Nanobody variants against a bacterial SiaC family protein

The site on this bacterial SiaC family regulatory phosphoprotein domain-containing protein posed a problem of mixed chemistry. Its strands placed aromatic and aliphatic side chains among lysines and glutamates, with acidic loops nearby, so a binder had to cover nonpolar surface without stranding charges away from water. All structures and outcomes here were computed, with binding judged from modelled complexes and never measured.

Target sequence: MKSLHIEADDDTPKVYLDPDAGIFLLEGKSLPENAFDFYEPILKWVEAFFNSENTTQKTAVNFNLDYFNTASSKQIAKLLKIIENSPASETVTVKWHYDEEDTDMLKAGKRYGKLIKIHFEFIENPEED

Starting nanobody (VHH): QLQLVESGGGLVQPGGSLRLSCEASGFISSGHIDAWYRQAPGKQRELVAFIFFYGQTVYADSVKGRFTISRDNAKNTVYLQMNSLRPEDTAIYYCAKIQFIPGRPPETYWGKGTPVTVSS

Here is the predicted structure of the unmutated complex.
């Protein structure tokens, strides 16, 4: 299946979903003017991949978001629900990254972890050089 | 053109340690992912660890707590410190760099691989 790559913009995250590399990443800020339009191709890709591929191999899906608004929060929940309802639900780990002082991002990830029956890991980001 | 050269592989007893190095020469984009993969005979290549653009690290469950990926930007070198090695870690280890240049699809560059054998 072809990879999905969306370049980051000031208000939208980088999206890199590449089965050949084994890397699945959303990174940056999510404040799209229309969250439905921004996330629709991502949701379709995730649905197609996790329902049409052999998913016995463990897969990590990484979220490294600086911020996301309420509209994006709903789309992220839909994304996670697609994975939960797929054959991959027991083989996917959601790796939720947060900065040390960003207790709101950590709390947001923990709320998803309570809502969605997928394995979550919460990863504190290191300081950068 | 970007070239990657691995070193540091070899034969080691179970419980031992090795440090793999991957030295890069050529153009390196400001946005890239550094990764280590491994491939055992007859198996699919698997992702071992990677570094996001700004230093965040991710590890496969099988190596978490035993392996550490790091980089030295001054030397354009990426490392894989492997501790508490087990026979199942025996594989050819490849470094890779995924470059992101605006307006172009991501491009992956591979090293030649360095063999690691964990055996008594």
């Amino acid at each position: 299946m072809k990879s999905l790559h969306i370049e980051a913009d000031d208000d939208t995250p980088k999206v890199y979903l590449d089965p050949d590399a084994g890397i699945f990443l959303l990174e940056g800020k999510s404040l799209p003017e229309n969250a439905f339009d921004f996330y629709e191709p991502i949701l379709k890709w995730v649905e197609a991949f996790f329902n049409s591929e052999n998913t016995t191999q463990k897969t990590a899906v990484n979220f490294n978001l600086d911020y996301f608004n309420t509209a994006s929060s709903k789309q992220i929940a839909k994304l996670l629900k697609i994975i939960e309802n797929s054959p991959a639900s027991e083989t996917v780990t959601v790796k939720w990254h947060y900065d040390e002082e960003d207790t709101d991002m950590l709390k947001a990830g923990k709320r998803y972890g309570k809502l969605i029956k997928i394995h979550f890991e919460f990863i504190e980001n290191p300081e950068e050089d | 053109q970007l070239q990657l050269v691995e070193s540091g592989g070899g034969l080691v007893q179970p419980g031992g340690s090795l440090r793999l190095s991957c030295e890069a020469s050529g153009f390196i984009s400001s946005g890239h992912i550094d990764a280590w993969y491994r491939q055992a005979p007859g198996k699919q290549r698997e992702l071992v660890a990677f570094i996001f653009f700004y230093g965040q690290t991710v590890y496969a469950d099988s190596v978490k707590g035993r392996f550490t990926i790091s980089r030295d930007n001054a030397k354009n070198t990426v490392y894989l410190q492997m501790n508490s090695l087990r026979p199942e870690d025996t594989a050819i280890y490849y470094c890779a760099k995924i470059q992101f240049i605006p307006g172009r699809p991501p491009e992956t560059y591979w090293g030649k691989g360095t063999p690691v054998t964990v055996s008594s």

Numbering ran sequentially along each chain, without an antibody scheme. In the starting model, CDR1 and CDR3 met the target around its Y16, CDR2 lay across neighbouring strands, and the framework added contacts of its own. Each mutant was made from and compared with the working design, the best variant up to that point.

1. I33->R changed a CDR1 isoleucine that rested against target Y16 and I23. The mutant ranked far worse and was dropped. It could not be placed reliably on the target, probably because a long, charged side chain was a poor match for that largely nonpolar patch.

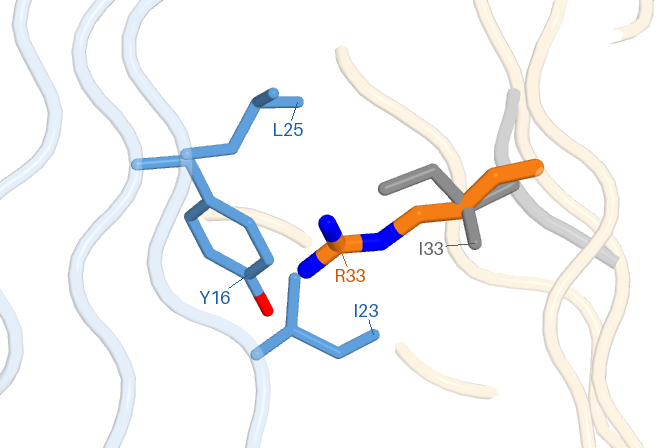
I33->R is overlaid on the earlier pose, with the old side chain gray, the new one orange, and target Y16, I23 and L25 blue. These views use one predicted model apiece and draw its polar contacts as dashes; only those that persist from model to model count as bonds in the text.

2. G55->W replaced a CDR2 glycine that only grazed target P126 and E128. This mutant was predicted to bind far worse, and the glycine stayed. No dependable binding mode emerged. The indole may have lacked room, or the loop may have needed a backbone conformation that glycine adopts easily.

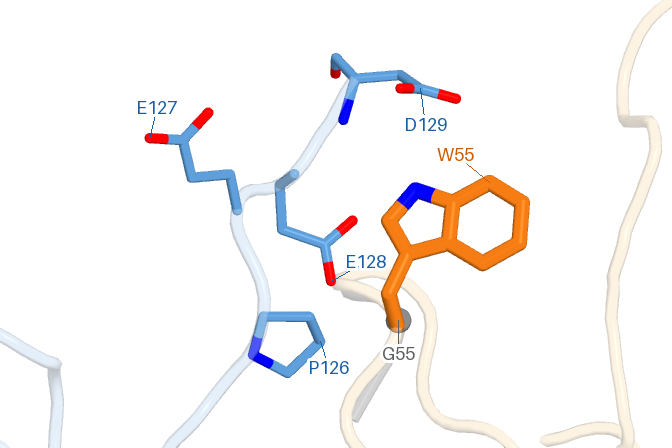
G55->W is overlaid on the earlier pose beside target P126, E127, E128 and D129.

3. I98->V shortened a CDR3 side chain that lay against target Y16. It ranked far worse and was set aside. Valine still reached that tyrosine, but the nanobody shifted and its D61 lost a salt bridge to target K58. Isoleucine's extra carbon apparently helped to seat the whole domain.

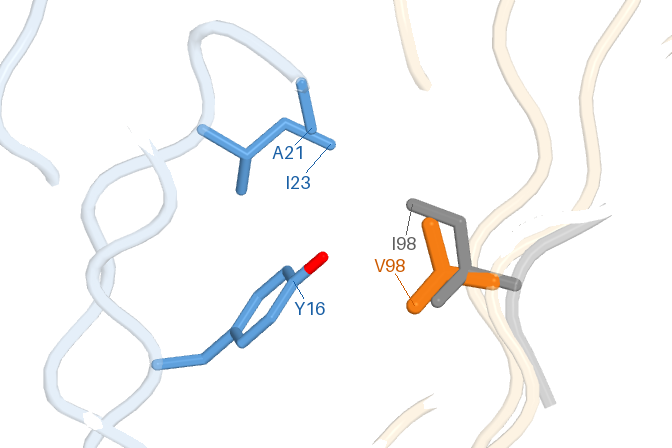
I98->V is shown with target Y16, A21 and I23.

4. Y54->R exchanged a CDR2 tyrosine that had only marginal contact with target E128. The mutant ranked far better and became the working design. Arginine formed salt bridges with target D66 and D99, so the gain most likely came from giving an acidic region a positive partner with enough reach.

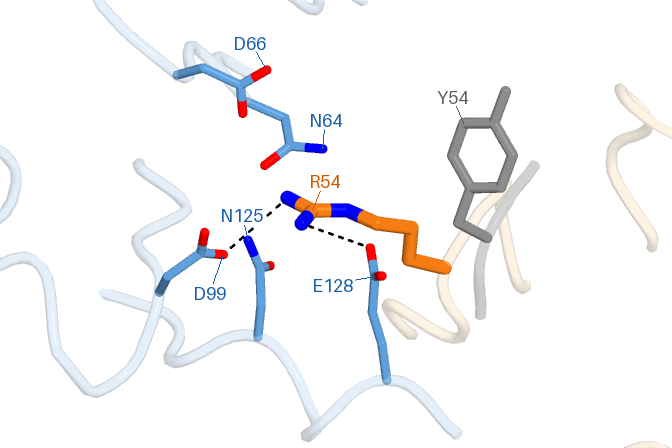
Y54->R appears among target N64, D66, D99, N125 and E128.

5. P106->Y replaced a CDR3 proline seated on target H5 and Y16. Predicted binding was far worse, so proline was retained. Tyrosine kept both contacts and hydrogen-bonded to target E7 and K14, while binder F52 and Q56 gained contacts with target N62 and N64, respectively. However, binder F100 left target H5, and the backbone of binder G103 lost its hydrogen bond to target E7. Disturbing CDR3 seemed to cost more than the new bonds repaid.

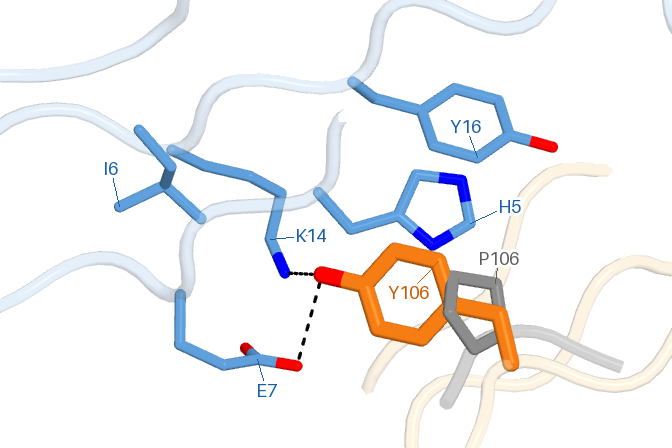
P106->Y is shown with target H5, I6, E7, K14 and Y16.

6. P106->V put a small branched residue in place of the same proline over target H5 and Y16. It too ranked far worse and was discarded. Valine touched the same residues, so the contacts did not explain the result. Both substitutions at this position could have suffered from losing proline's restraint on the loop backbone.

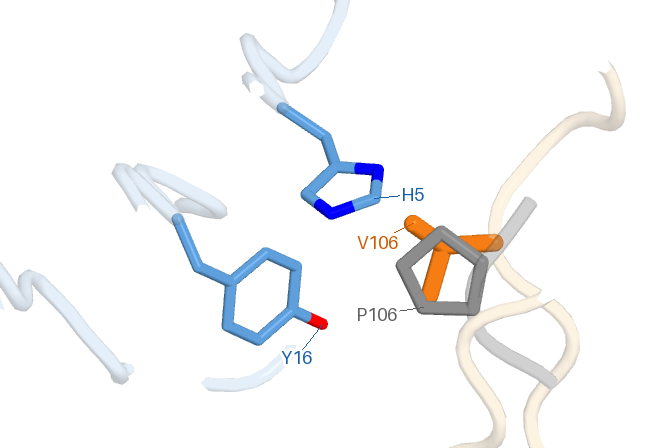
P106->V is drawn against target H5 and Y16.

7. V58->I enlarged a CDR2 valine that leaned on target K95. The mutant ranked worse, leaving the working design unchanged. Isoleucine kept that contact and also reached target H97. Nothing in those contacts accounted for the decline, although crowding was a possibility.

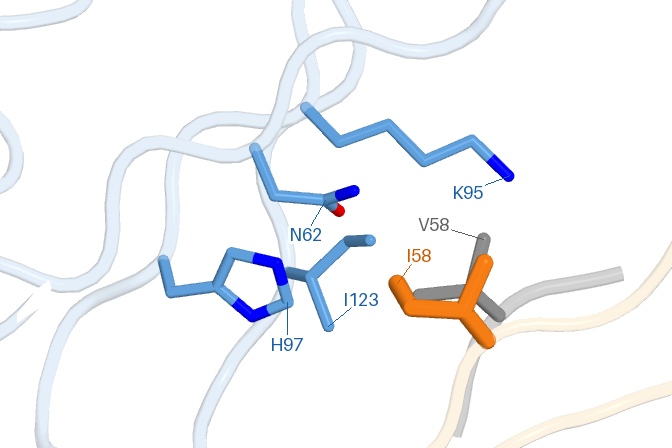
V58->I appears beside target N62, K95, H97 and I123.

8. I98->F introduced an aromatic ring where the CDR3 isoleucine met target Y16. The mutant was predicted to bind far worse and was not kept. Phenylalanine settled against target A21 and I23 instead, while binder F52 gained target N62 and binder V58 lost target K95. With valine also disfavored, the position appeared to select for shape as well as hydrophobicity.

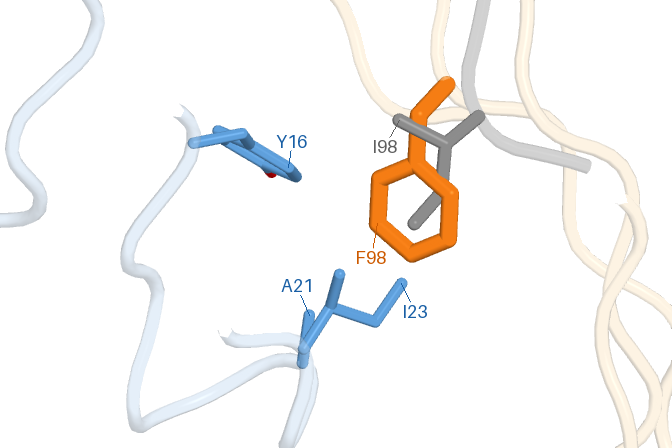
I98->F is shown near target Y16, A21 and I23.

9. I33->V trimmed the CDR1 side chain that spanned target Y16 and I23. The ranking was far worse, and isoleucine remained. Valine lost the tyrosine and scarcely reached target I23. Taken with the arginine mutant, this suggested a need for a nonpolar side chain long enough to cover both.

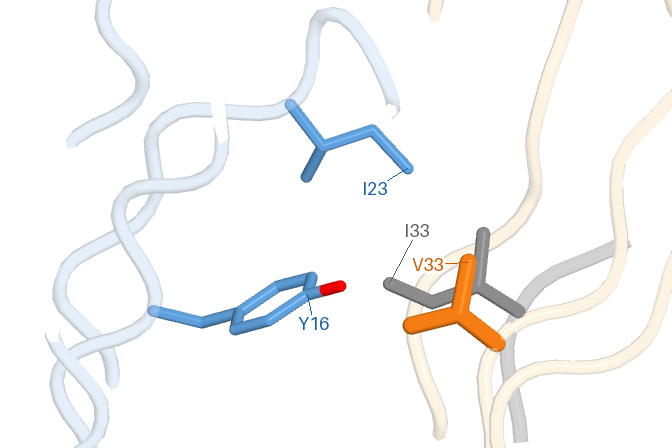
I33->V is drawn with target Y16 and I23.

10. I98->E substituted a carboxylate for the CDR3 hydrocarbon lying on target Y16. This mutant ranked far worse and was abandoned. Its placement was too uncertain for contacts to be read, but stripping water from a charge at a nonpolar contact was a plausible penalty.

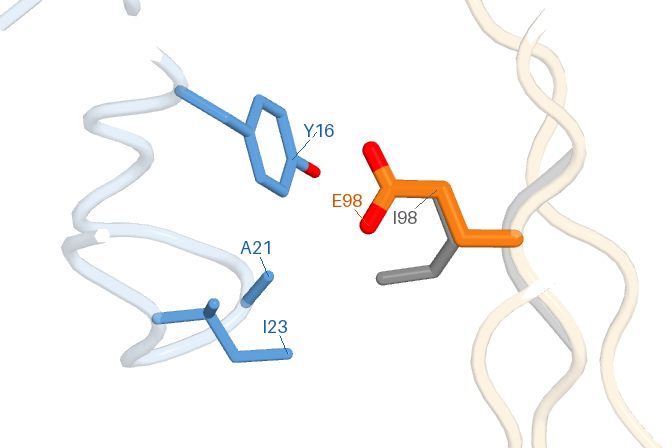
I98->E is overlaid on the earlier pose near target Y16, A21 and I23.

11. Y59->W altered a CDR2 residue whose backbone hydrogen-bonded to target K95. It was predicted to bind worse, and tyrosine was kept. The backbone bond survived and binder F52 picked up target N62, so the contacts offered no explanation. The larger ring might have fitted less comfortably within the nanobody itself.

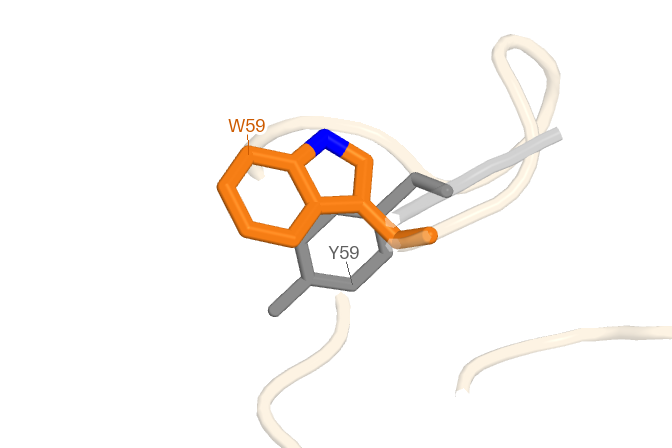
Y59->W is shown with no target residue close enough to draw.

12. Q56->R placed a positive charge at a CDR2 position that had rested on target N125. The mutant ranked far worse and was rejected. Arginine held that contact and formed a salt bridge with target D99, but the nanobody moved, separating its V58 from target K95 and breaking its G103 backbone bond to target E7. Reaching for the acid may have pulled the rest of the interface out of register.

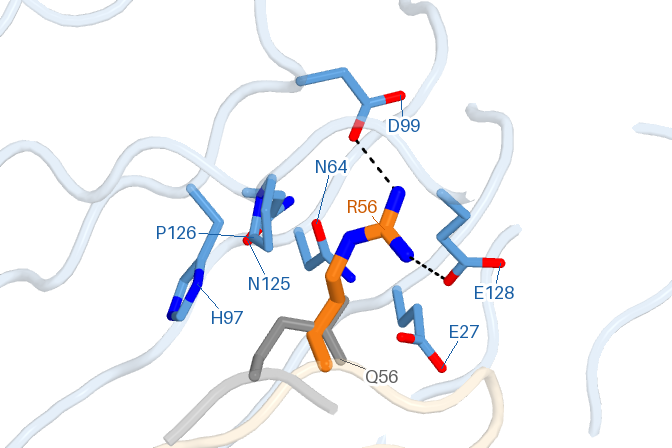
Q56->R appears with target E27, N64, H97, D99, N125, P126 and E128.

13. G31->D added a side chain at a CDR1 glycine that had no consistent contact with the target. The mutant ranked better and took over as the working design, retaining R54. Aspartate made a salt bridge with target K14, which binder F53 no longer touched. A carboxylate was presumably a better partner for that lysine than the phenyl ring had been.

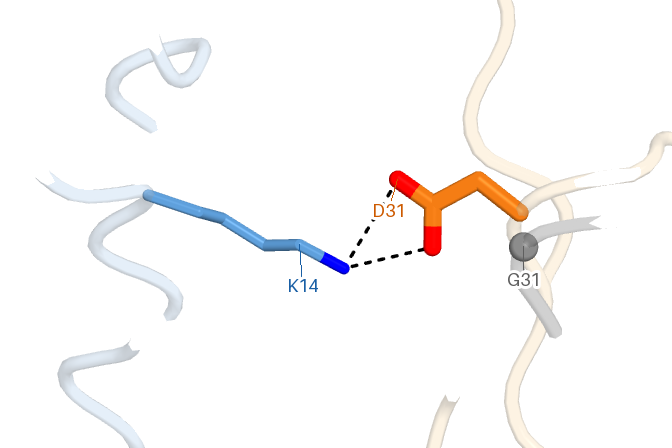
G31->D is drawn next to target K14.

14. F50->E replaced a CDR2 ring that covered target I23. Predicted binding became far worse, and the mutation was dropped. Glutamate found no lasting partner and the nanobody shifted, its F52 losing target N64 and its F53 losing target E27. Binder D61 moved away from the like charge of target E121, but that relief apparently could not make up for the lost packing.

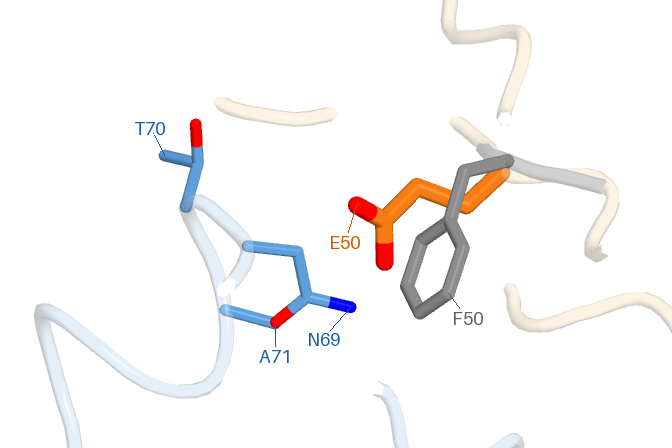
F50->E is shown with the old binder laid onto the new pose, near target N69, T70 and A71.

15. Q56->A cut back the CDR2 glutamine lying against target N125. The mutant ranked about the same, and the working design kept glutamine. Alanine only brushed target N64, H97, N125 and P126. The glutamine therefore seemed to contribute little, implying that the arginine mutant had suffered from what it added.

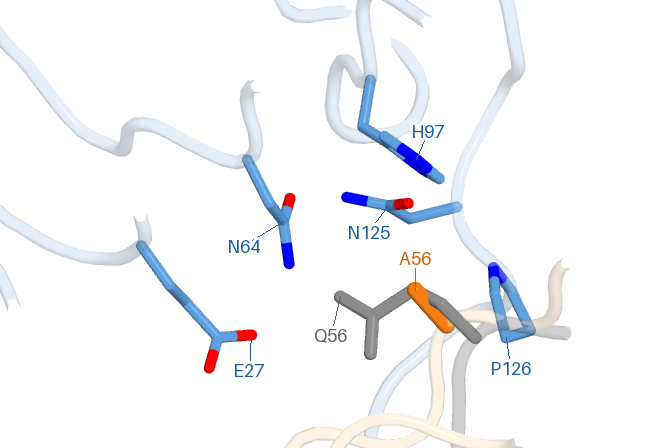
Q56->A appears among target E27, N64, H97, N125 and P126.

16. F53->G removed a CDR2 ring that pressed against target E27. The mutant was predicted to bind better and became the working design. Glycine hardly touched that glutamate, and binder Q56 gained contact with target P126. Removing the ring may have let water back to the carboxylate, or allowed the loop to settle more easily.

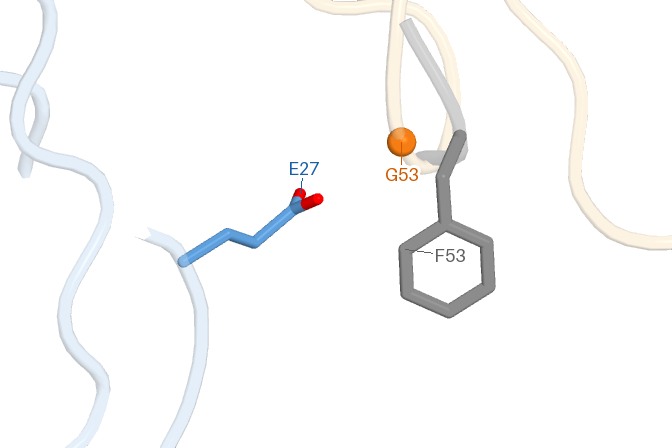
F53->G is drawn beside target E27.

The best design overall combined Y54->R, G31->D and F53->G. It ranked far better than the start, and its interface was predicted with confidence. In this model, binder R54 formed salt bridges with target D99 and E128 and hydrogen-bonded to the backbone of target P126.

Final sequence: QLQLVESGGGLVQPGGSLRLSCEASGFISSDHIDAWYRQAPGKQRELVAFIFGRGQTVYADSVKGRFTISRDNAKNTVYLQMNSLRPEDTAIYYCAKIQFIPGRPPETYWGKGTPVTVSS

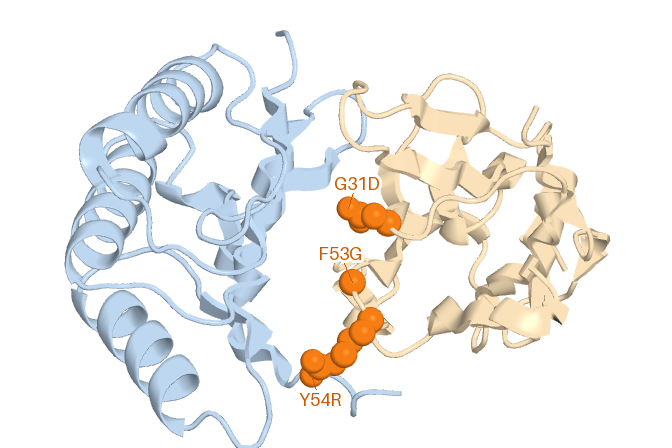
The final complex is shown with the target pale blue, the binder pale orange, and side chains differing from the start as orange spheres.

Against this target, the predictions favored closely fitted nonpolar cover over its H5, Y16 and I23. On the binder, that meant isoleucine at 33 and 98, phenylalanine at 50 and proline at 106, with F100 alongside. Binder Y37 and F52, the G103 backbone bond, and the salt bridges from binder D61 and K64 to target K58 and E121 also featured in the interface, although their importance was not tested directly.

Around that center, the predictions favored complementary charges at binder positions that had made little contact: arginine at 54 for the target's acidic region and aspartate at 31 for target K14. They preferred glycine to an aromatic ring at binder 53 and 55, and accepted glutamine or alanine at 56. They argued against charging or resizing the central nonpolar residues, enlarging binder V58 or Y59, and adding polar bonds at the expense of established contacts, as happened with arginine at 56 and tyrosine at 106.